Variants of a two-helix minibinder against a MazG-like nucleotide pyrophosphohydrolase

The binder covers a mostly helical surface of the target, where a basic and aromatic stretch gives way to acidic residues and then to a small nonpolar patch. The target is a MazG-like nucleotide pyrophosphohydrolase from an unclassified member of the Caudoviricetes, the tailed phages. The binder is a 70-residue minibinder. Structures and outcomes alike were computed, not measured: a structure prediction model's own interface score, rather than any assay, decided how each variant was labelled.

Target sequence: MSLLYAQKDVAQFMRTAGQVVRESPTVPEWSEGQRGPVRLIAKQLRYVSDQAEAAAEVMPTEQSLRVRLLVEELAELVEAIVTDDLVGIADGTTDLSVVNIGTMCTFGLPAGPLWDEVHASNMSKFVDGKALKDSSGKVIKGPGYFKADCGAVMYS

Starting binder sequence: SEEQQARIDELDVQIEGLRPYFKRGSKQYAEMVRASEDPGELIAEFLEFTQELGEQANNLFDQLGAVYAQ

Co-folded model of the target and the binder:
Amino acid sequence: MSLLYAQKDVAQFMRTAGQVVRESPTVPEWSEGQRGPVRLIAKQLRYVSDQAEAAAEVMPTEQSLRVRLLVEELAELVEAIVTDDLVGIADGTTDLSVVNIGTMCTFGLPAGPLWDEVHASNMSKFVDGKALKDSSGKVIKGPGYFKADCGAVMYS
Amino acid sequence: SEEQQARIDELDVQIEGLRPYFKRGSKQYAEMVRASEDPGELIAEFLEFTQELGEQANNLFDQLGAVYAQ
């Protein structure tokens, strides 16, 4: 499985769910009022990232290393999003993907089969290729929905 | 507003000011734990250190959240 393949799958899901998928690098517009709560999240993530770094240094394990790497890249990505730093977003999304796959490698997880199972489950939420939505506009599970069975996939 | 932005900037300085203190302290604990044959008490001290800093940080996050809610 390639990253291009995964991006196509997620874009299919997003379009079906009524989300915007852009064909070229773009920073969507947002107001300072909308940005404020996300700035707070960026500060909280940076604090959690410092904690994860400290834990991995004081009590090093494969698990604490993976948690440190995941949180660090997420904090960097959210900081880039908050500042409309599109180059930083490109770097951060790529780096987060690398460390996430590294976590799969550490735990011996089969990325391709797991991806296909989860994607099929996500697409099963829709009815005849259309999203059912509640009064708030949130996508709800259609009658054909099935929960991904990662246990069956990872041991097959 | 100018007044809100000045408050945000002040809180940002305080939040960023906690980081080097925390990083130095946690690095010192990592070195002490690595050198110890029986690090249990050092790990407990490290956790207390992180809890005290966490209280300070959470207080600043609460203040910042309140400004953003205005």

In the starting model, binder helix 1 supplied most of the charge. D12 and E16 formed salt bridges with target K43, R19 with target D50, and K23 with target D50 and E53. F22 lay against target D50, Q51 and A54, and A30 against E57 and V58. Binder helix 2 was more nonpolar: F46 sat on target A54, V58 and M59, F61 on L40, K43, Q44 and Y47, and L64 and Y68 on L40. This design was the first current lead, and each variant below was built on the lead of its moment.

The first variant carried A30V + V33T + F46L + L64R. Status of A30V + V33T + F46L + L64R: predicted affinity greatly diminished versus the current lead, which was kept. In the lead, A30 and V33 both touched target V58, F46 covered the nonpolar patch and L64 rested on target L40. The variant's pose was too uncertain to read new contacts. L64R may have contributed by setting a charge against nonpolar L40, but the four mutations cannot be separated.

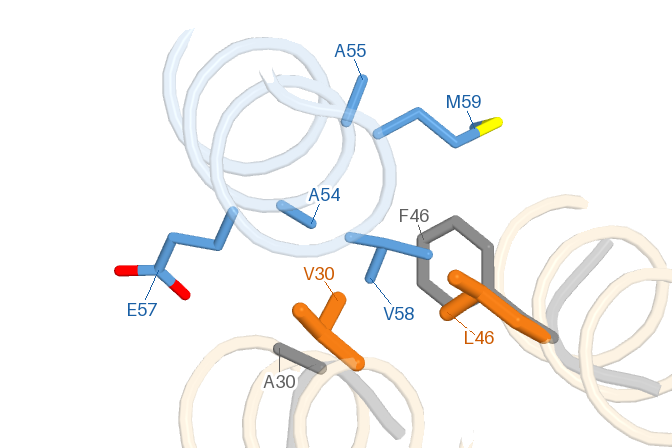
A30V and F46L near target A54, A55, E57, V58 and M59, with the variant laid onto the earlier pose; old side chains are gray, new ones orange and target residues blue. Each close-up shows one of several predicted models, with close polar atoms joined by dashes; the text counts only contacts that most of the models share.

The next variant combined F22W + S26D + R34D + Y68F. Its predicted binding to the target underperformed the current lead, which stayed in place. F22 had packed against target D50, Q51 and A54, S26 against A54, and Y68 against G36 and L40, while R34 only grazed E57. No dependable contacts could be read for the replacements. S26D and R34D both added negative charge near an acidic part of the target, so repulsion is a plausible cause.

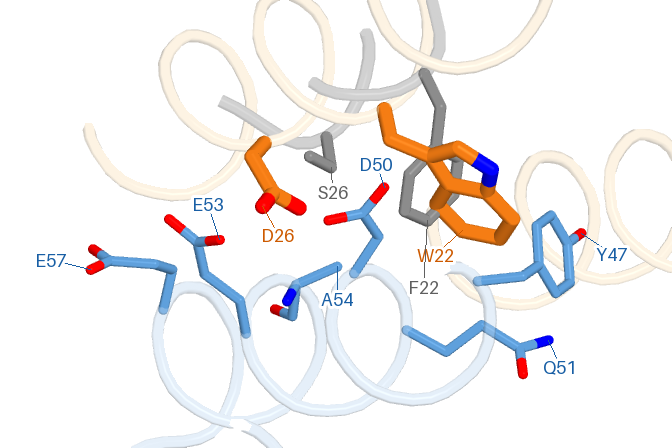
F22W and S26D, with target Y47, D50, Q51, E53, A54 and E57 drawn.

F46N + L64Y was then tested. When the pair was introduced, the complex with the target was predicted to be much weaker, and the lead did not change. F46 had covered target A54, V58 and M59, and L64 had rested on L40; the model gave no trustworthy placement for N46 or Y64. A polar asparagine probably suited the nonpolar patch poorly, although L64Y may have shared in the loss.

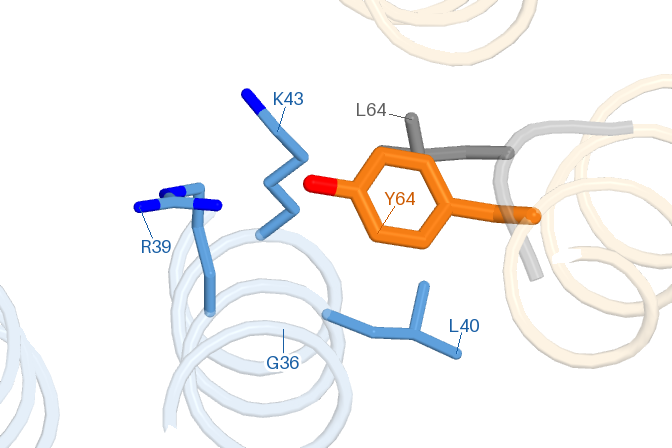
L64Y, with target G36, R39, L40 and K43 drawn.

Another variant carried K27S + R34I + Y68F. Its predicted grip on the target was looser than before, and the current lead was retained. K27 had made no lasting target contact, R34 had only brushed target E57, and Y68 had packed on G36 and L40. The new contacts could not be read with confidence. K27S and R34I each removed a positive charge from the side facing acidic residues, which may have cost some attraction.

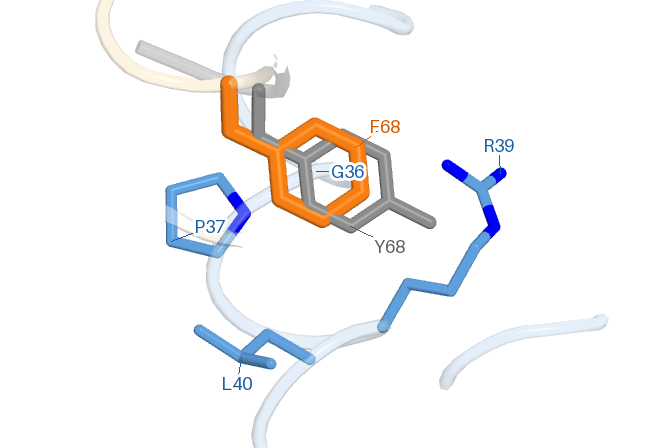
Y68F, with target G36, P37, R39 and L40 drawn.

L53T was tested alone, in helix 2. With L53T, the binder was predicted to hold the target more firmly, and the variant became the current lead. Both L53 and T53 touched target Y47 only lightly. Elsewhere, R19 gained packing on Y47, K23 on D50 and F46 on A55, while K23 lost its salt bridge with E53 and the backbone of G54 lost its hydrogen bond to Y47. These gains and losses do not clearly explain the improvement; the smaller, more polar threonine may simply have suited this marginal position.

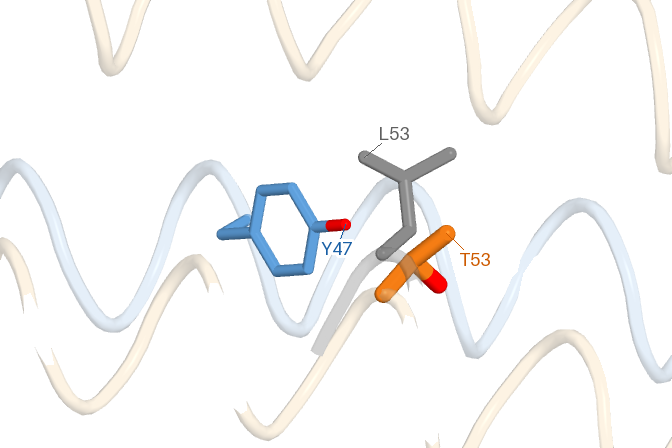
L53T, with target Y47 drawn.

On that background came F22Y + K23P + A30Q + F61L. Computed against the current lead, the outcome was strongly negative for binding, and the mutations were not carried forward. F22 had packed on target D50, Q51 and A54, K23 had paired with D50, A30 had met E57 and V58, and F61 had spanned L40, K43, Q44 and Y47. None of the replacements could be placed reliably. Proline disfavors the interior of a helix, so K23P may have disturbed helix 1 as well as removing a charge.

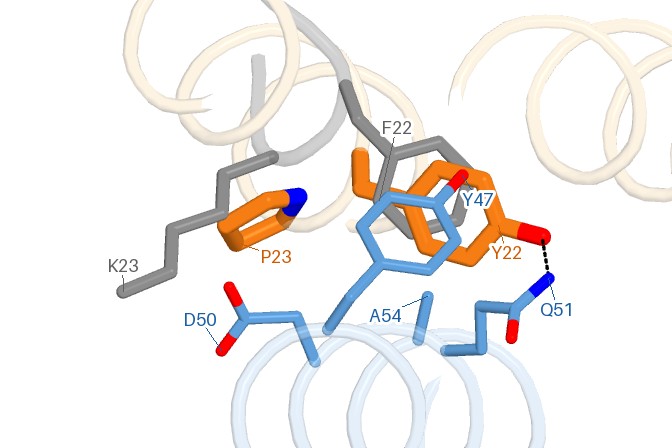
F22Y and K23P, with target Y47, D50, Q51 and A54 drawn.

K23R + T50N followed. Status of K23R + T50N: predicted affinity greatly improved over the current lead, and both mutations were adopted. R23 kept the salt bridge with target D50 and added one with E53. At position 50, threonine's packing on target Q51 became a hydrogen bond from N50. K27 also gained a salt bridge with E53, while F46 lost its contact with A55. Stronger charge pairing with the acidic residues fits the result, but the two mutations were not tested apart.

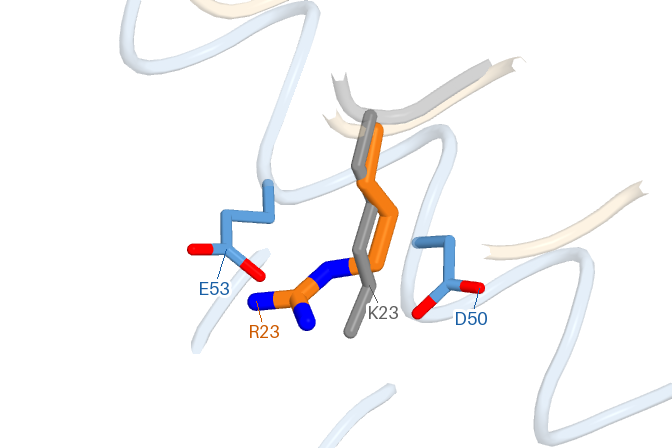
K23R, with target D50 and E53 drawn.

The next variant joined G25T + E41A + F46W. Its binding to the target was predicted to outperform the current lead, and all three mutations were carried forward. Positions 25 and 41 had no steady target contact before or after. F46 had packed on target A54 and V58, whereas W46 reached A54, A55, V58 and M59. The larger aromatic surface probably helped cover this nonpolar patch, though the other two mutations may also have contributed.

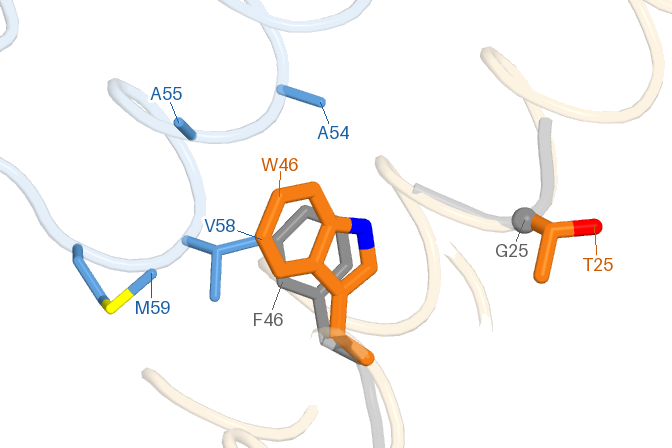
F46W and G25T, with target A54, A55, V58 and M59 drawn.

W46V then changed the same position alone. When W46V was introduced, the complex with the target was predicted to be much weaker, so W46 was kept. V46 packed only on target V58, giving up A54, A55 and M59. Contacts farther away also went: R19 with Y47, K27 with E57, and N50 with Q51. Valine is probably too small to cover the patch.

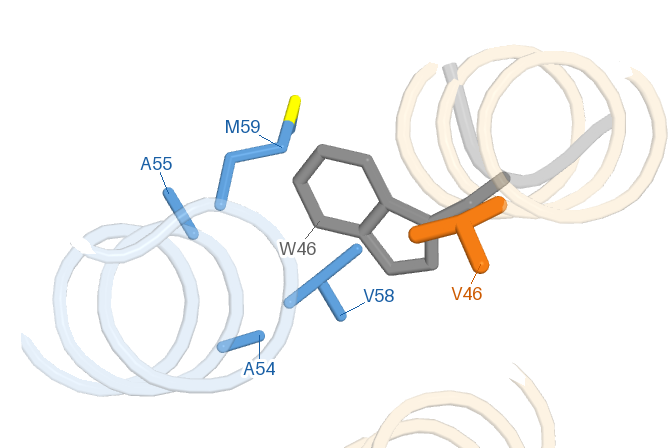
W46V, with target A54, A55, V58 and M59 drawn.

Q4R + E16Q + P20R + E37A altered four positions that had no steady target contact in the current lead, E16 having already lost its original pairing with K43. The variant's predicted grip on the target was tighter than before, and it became the current lead. None of the four new residues touched the target steadily, and R23 lost its salt bridges with D50 and E53 while still packing on D50. The contacts therefore do not explain the gain. All four mutations made the binder more positive, which might favor the acidic stretch from a distance.

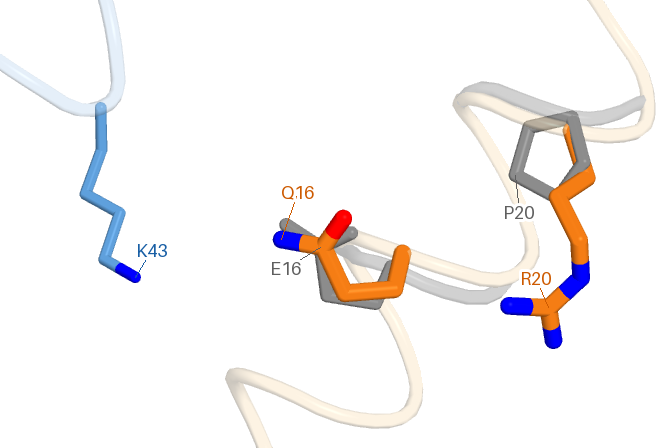
E16Q and P20R, with target K43 drawn.

R19M was examined by itself in helix 1. With R19M, the binder was predicted to hold the target far less firmly, and R19 was retained. R19 had packed on target R46 and Y47 and formed a salt bridge with D50, despite lying close to the like charge of R46. M19 kept the packing but lost the salt bridge. R23 regained its own with D50 and the G54 backbone its hydrogen bond to Y47, while L18 lost contact with Y47. The missing positive charge at position 19 is the likeliest reason.

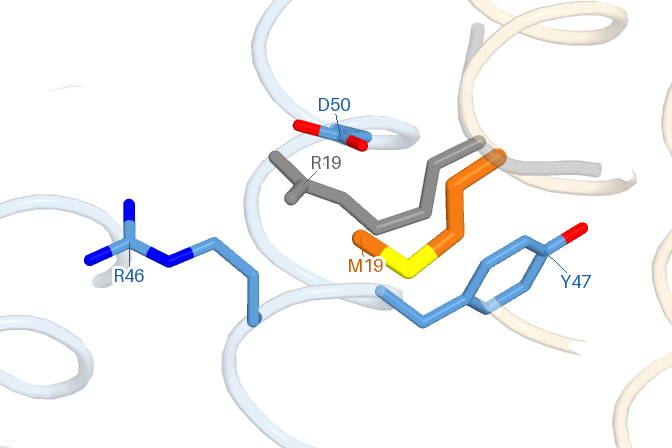
R19M, with target R46, Y47 and D50 drawn.

The following variant held K27Y + A30N + F61Y + Y68N. Computed against the current lead, the outcome was strongly negative for binding, and the lead stood. Y27 lost the salt bridges K27 had made with target E53 and E57, N30 kept E57 but not V58, and N68 merely grazed G36 where Y68 had packed on R39 and L40. Y61 preserved its predecessor's packing and added a hydrogen bond to the backbone of K43. R23 recovered salt bridges with D50 and E53, and F22 reached Y47. Loss of the charge at K27 may have outweighed these gains, but the effects cannot be assigned singly.

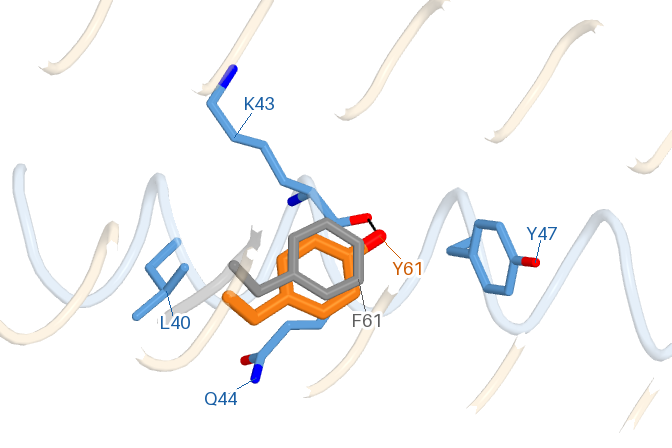
F61Y, with target L40, K43, Q44 and Y47 drawn.

R19K + R23V + R34K + L64Y came next. Status of R19K + R23V + R34K + L64Y: predicted affinity greatly diminished versus the current lead, which was kept. K19 preserved the salt bridge with target D50 but no longer packed on R46 or Y47. V23 still packed on D50, Y64 still met L40 and K43, and position 34 had no steady contact either way. L18 lost Y47, and Y68 lost R39 and L40. R23V removed a positive charge beside an acidic residue, one possible contributor among four.

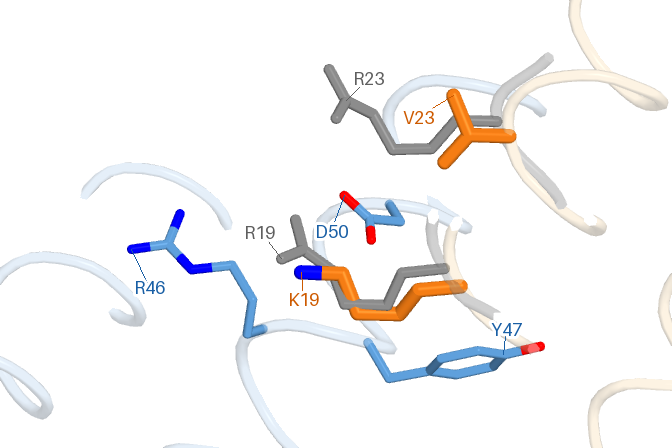
R19K and R23V, with target R46, Y47 and D50 drawn.

Q16H + I43F + A57L was also modelled. Its binding to the target was predicted to underperform the current lead by a wide margin, and nothing was carried forward. F43 packed on target V58 as well as M59, and L57 stayed on Y47. R23 regained a salt bridge with D50 and the G54 backbone its hydrogen bond to Y47, while L18 lost Y47. The listed contacts do not account for so large a drop; the bulkier side chains at 43 and 57 may have crowded the interface.

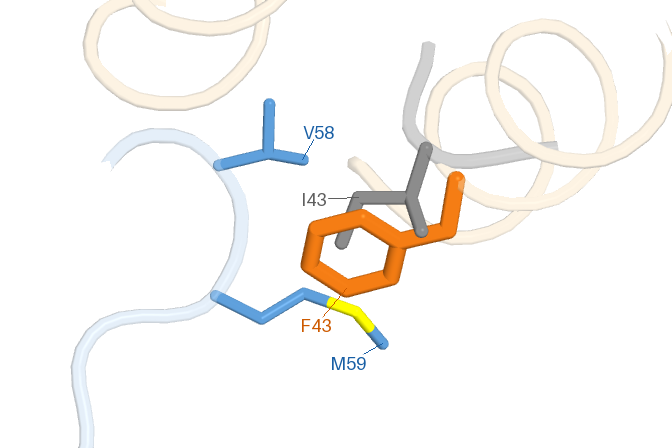
I43F, with target V58 and M59 drawn.

T53A + G54F changed neighboring residues in helix 2. When they were introduced, the complex with the target was predicted to be much weaker, and the lead remained. A53 touched target Y47 as lightly as T53 had. G54 had barely met Y47 and Q51, whereas F54 packed on both. Added contact thus did not bring a better prediction, perhaps because phenylalanine was too large for a position held by glycine.

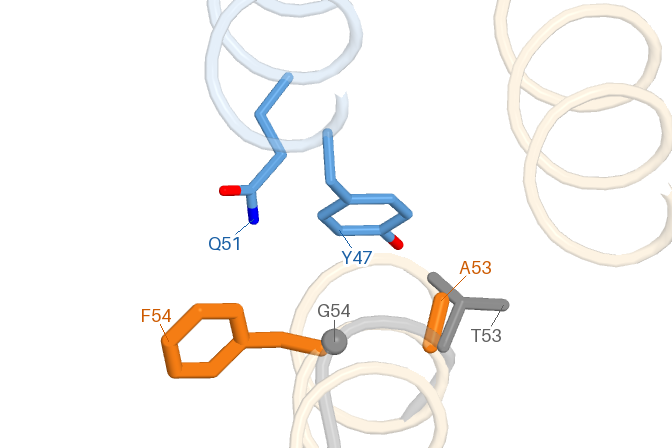
G54F and T53A, with target Y47 and Q51 drawn.

T53R + A57G revisited this part of helix 2. The variant's predicted grip on the target was looser than before, and it was set aside. R53 still only skimmed target Y47, while G57 lost the packing on Y47 that A57 had provided. F61 also lost L40, although F22 gained Y47 and R23 a salt bridge with D50. The missing methyl group at position 57 may have mattered, but T53R was not separated from it.

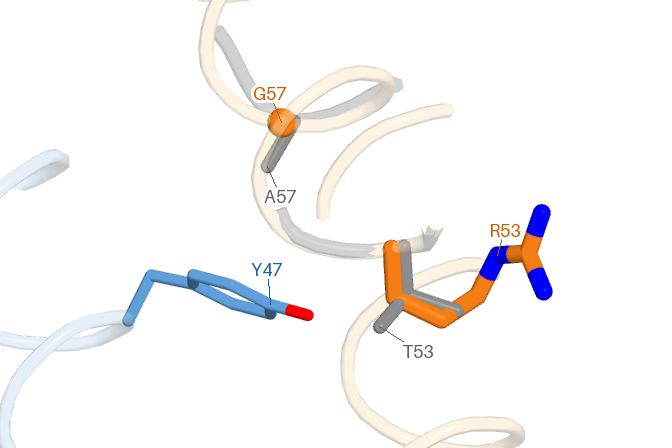
T53R and A57G, with target Y47 drawn.

N59S was a single mutation in helix 2. With N59S, the binder was predicted to hold the target about as firmly as before, and the current lead was left unchanged. Neither N59 nor S59 had a steady target contact. Exchanging one small polar side chain for another away from the interface would be expected to matter little.

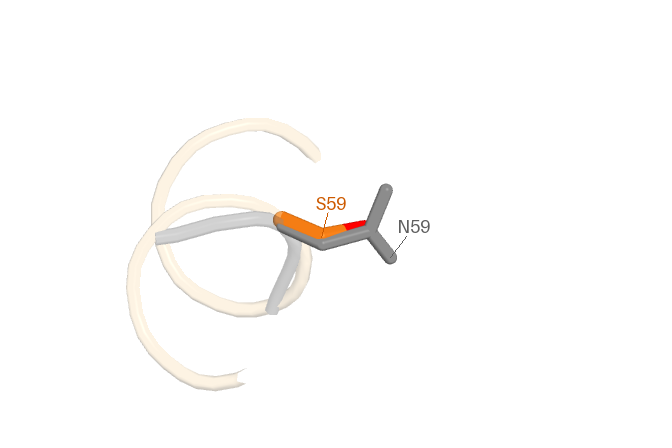
N59S, with no target residue close enough to be drawn.

R19N + F22Y + F61N + Y68L altered four contacting positions. Computed against the current lead, the outcome was strongly negative for binding, and the lead was kept. R19 had paired with target D50, F22 had packed on D50, Q51 and A54, F61 on L40, K43, Q44 and Y47, and Y68 on R39 and L40. The new side chains had no reliable placement. Losing the charge at R19 probably contributed, in line with R19M alone, but the share of each mutation is unknown.

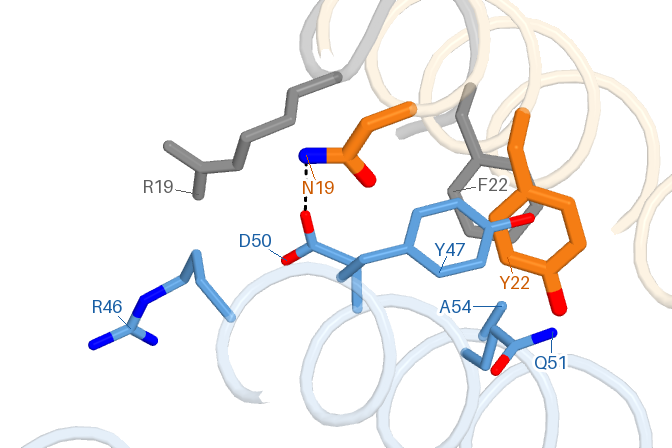
F22Y and R19N, with target R46, Y47, D50, Q51 and A54 drawn.

The best design overall was therefore the lead established by Q4R + E16Q + P20R + E37A, which also carried L53T, K23R, T50N, G25T, E41A and F46W. It was predicted to bind far better than the starting design.

Final binder sequence: SEERQARIDELDVQIQGLRRYFRRTSKQYAEMVRASADPGALIAEWLEFNQETGEQANNLFDQLGAVYAQ

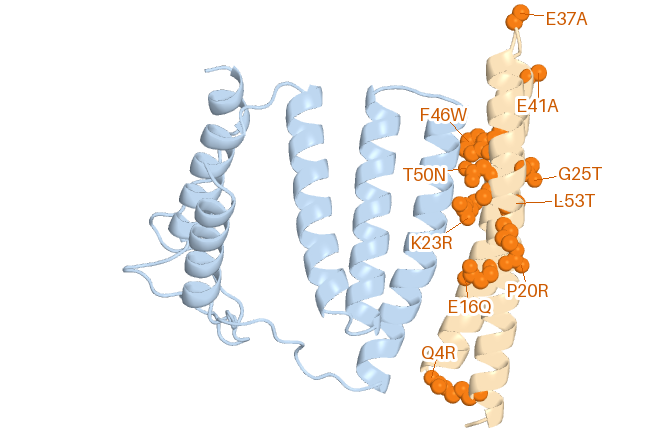
The whole final complex, with the target pale blue, the binder pale orange and the side chains that differ from the start shown as orange spheres.

For this target, the predictions favor a binder with positive charge in helix 1 and broad nonpolar cover from helix 2. The best-supported positions are R19, where losing the charge alone was costly, and W46, where valine alone was a poor substitute over target A54, A55, V58 and M59. Arginine at 23 and a positive residue at 27 suit the acidic residues D50, E53 and E57, though the evidence there comes from combined mutations. F22, F61, L64 and Y68 are best left as they are, since every variant that changed them fared worse, always in company. Small residues appear preferable at 30, 54 and 57, with similar doubt, and threonine at 53 was favored over leucine on its own. The predictions advise against added negative charge near the acidic stretch, polar or undersized residues over the nonpolar patch, and proline within helix 1. They also caution that extra contacts alone do not guarantee a better design.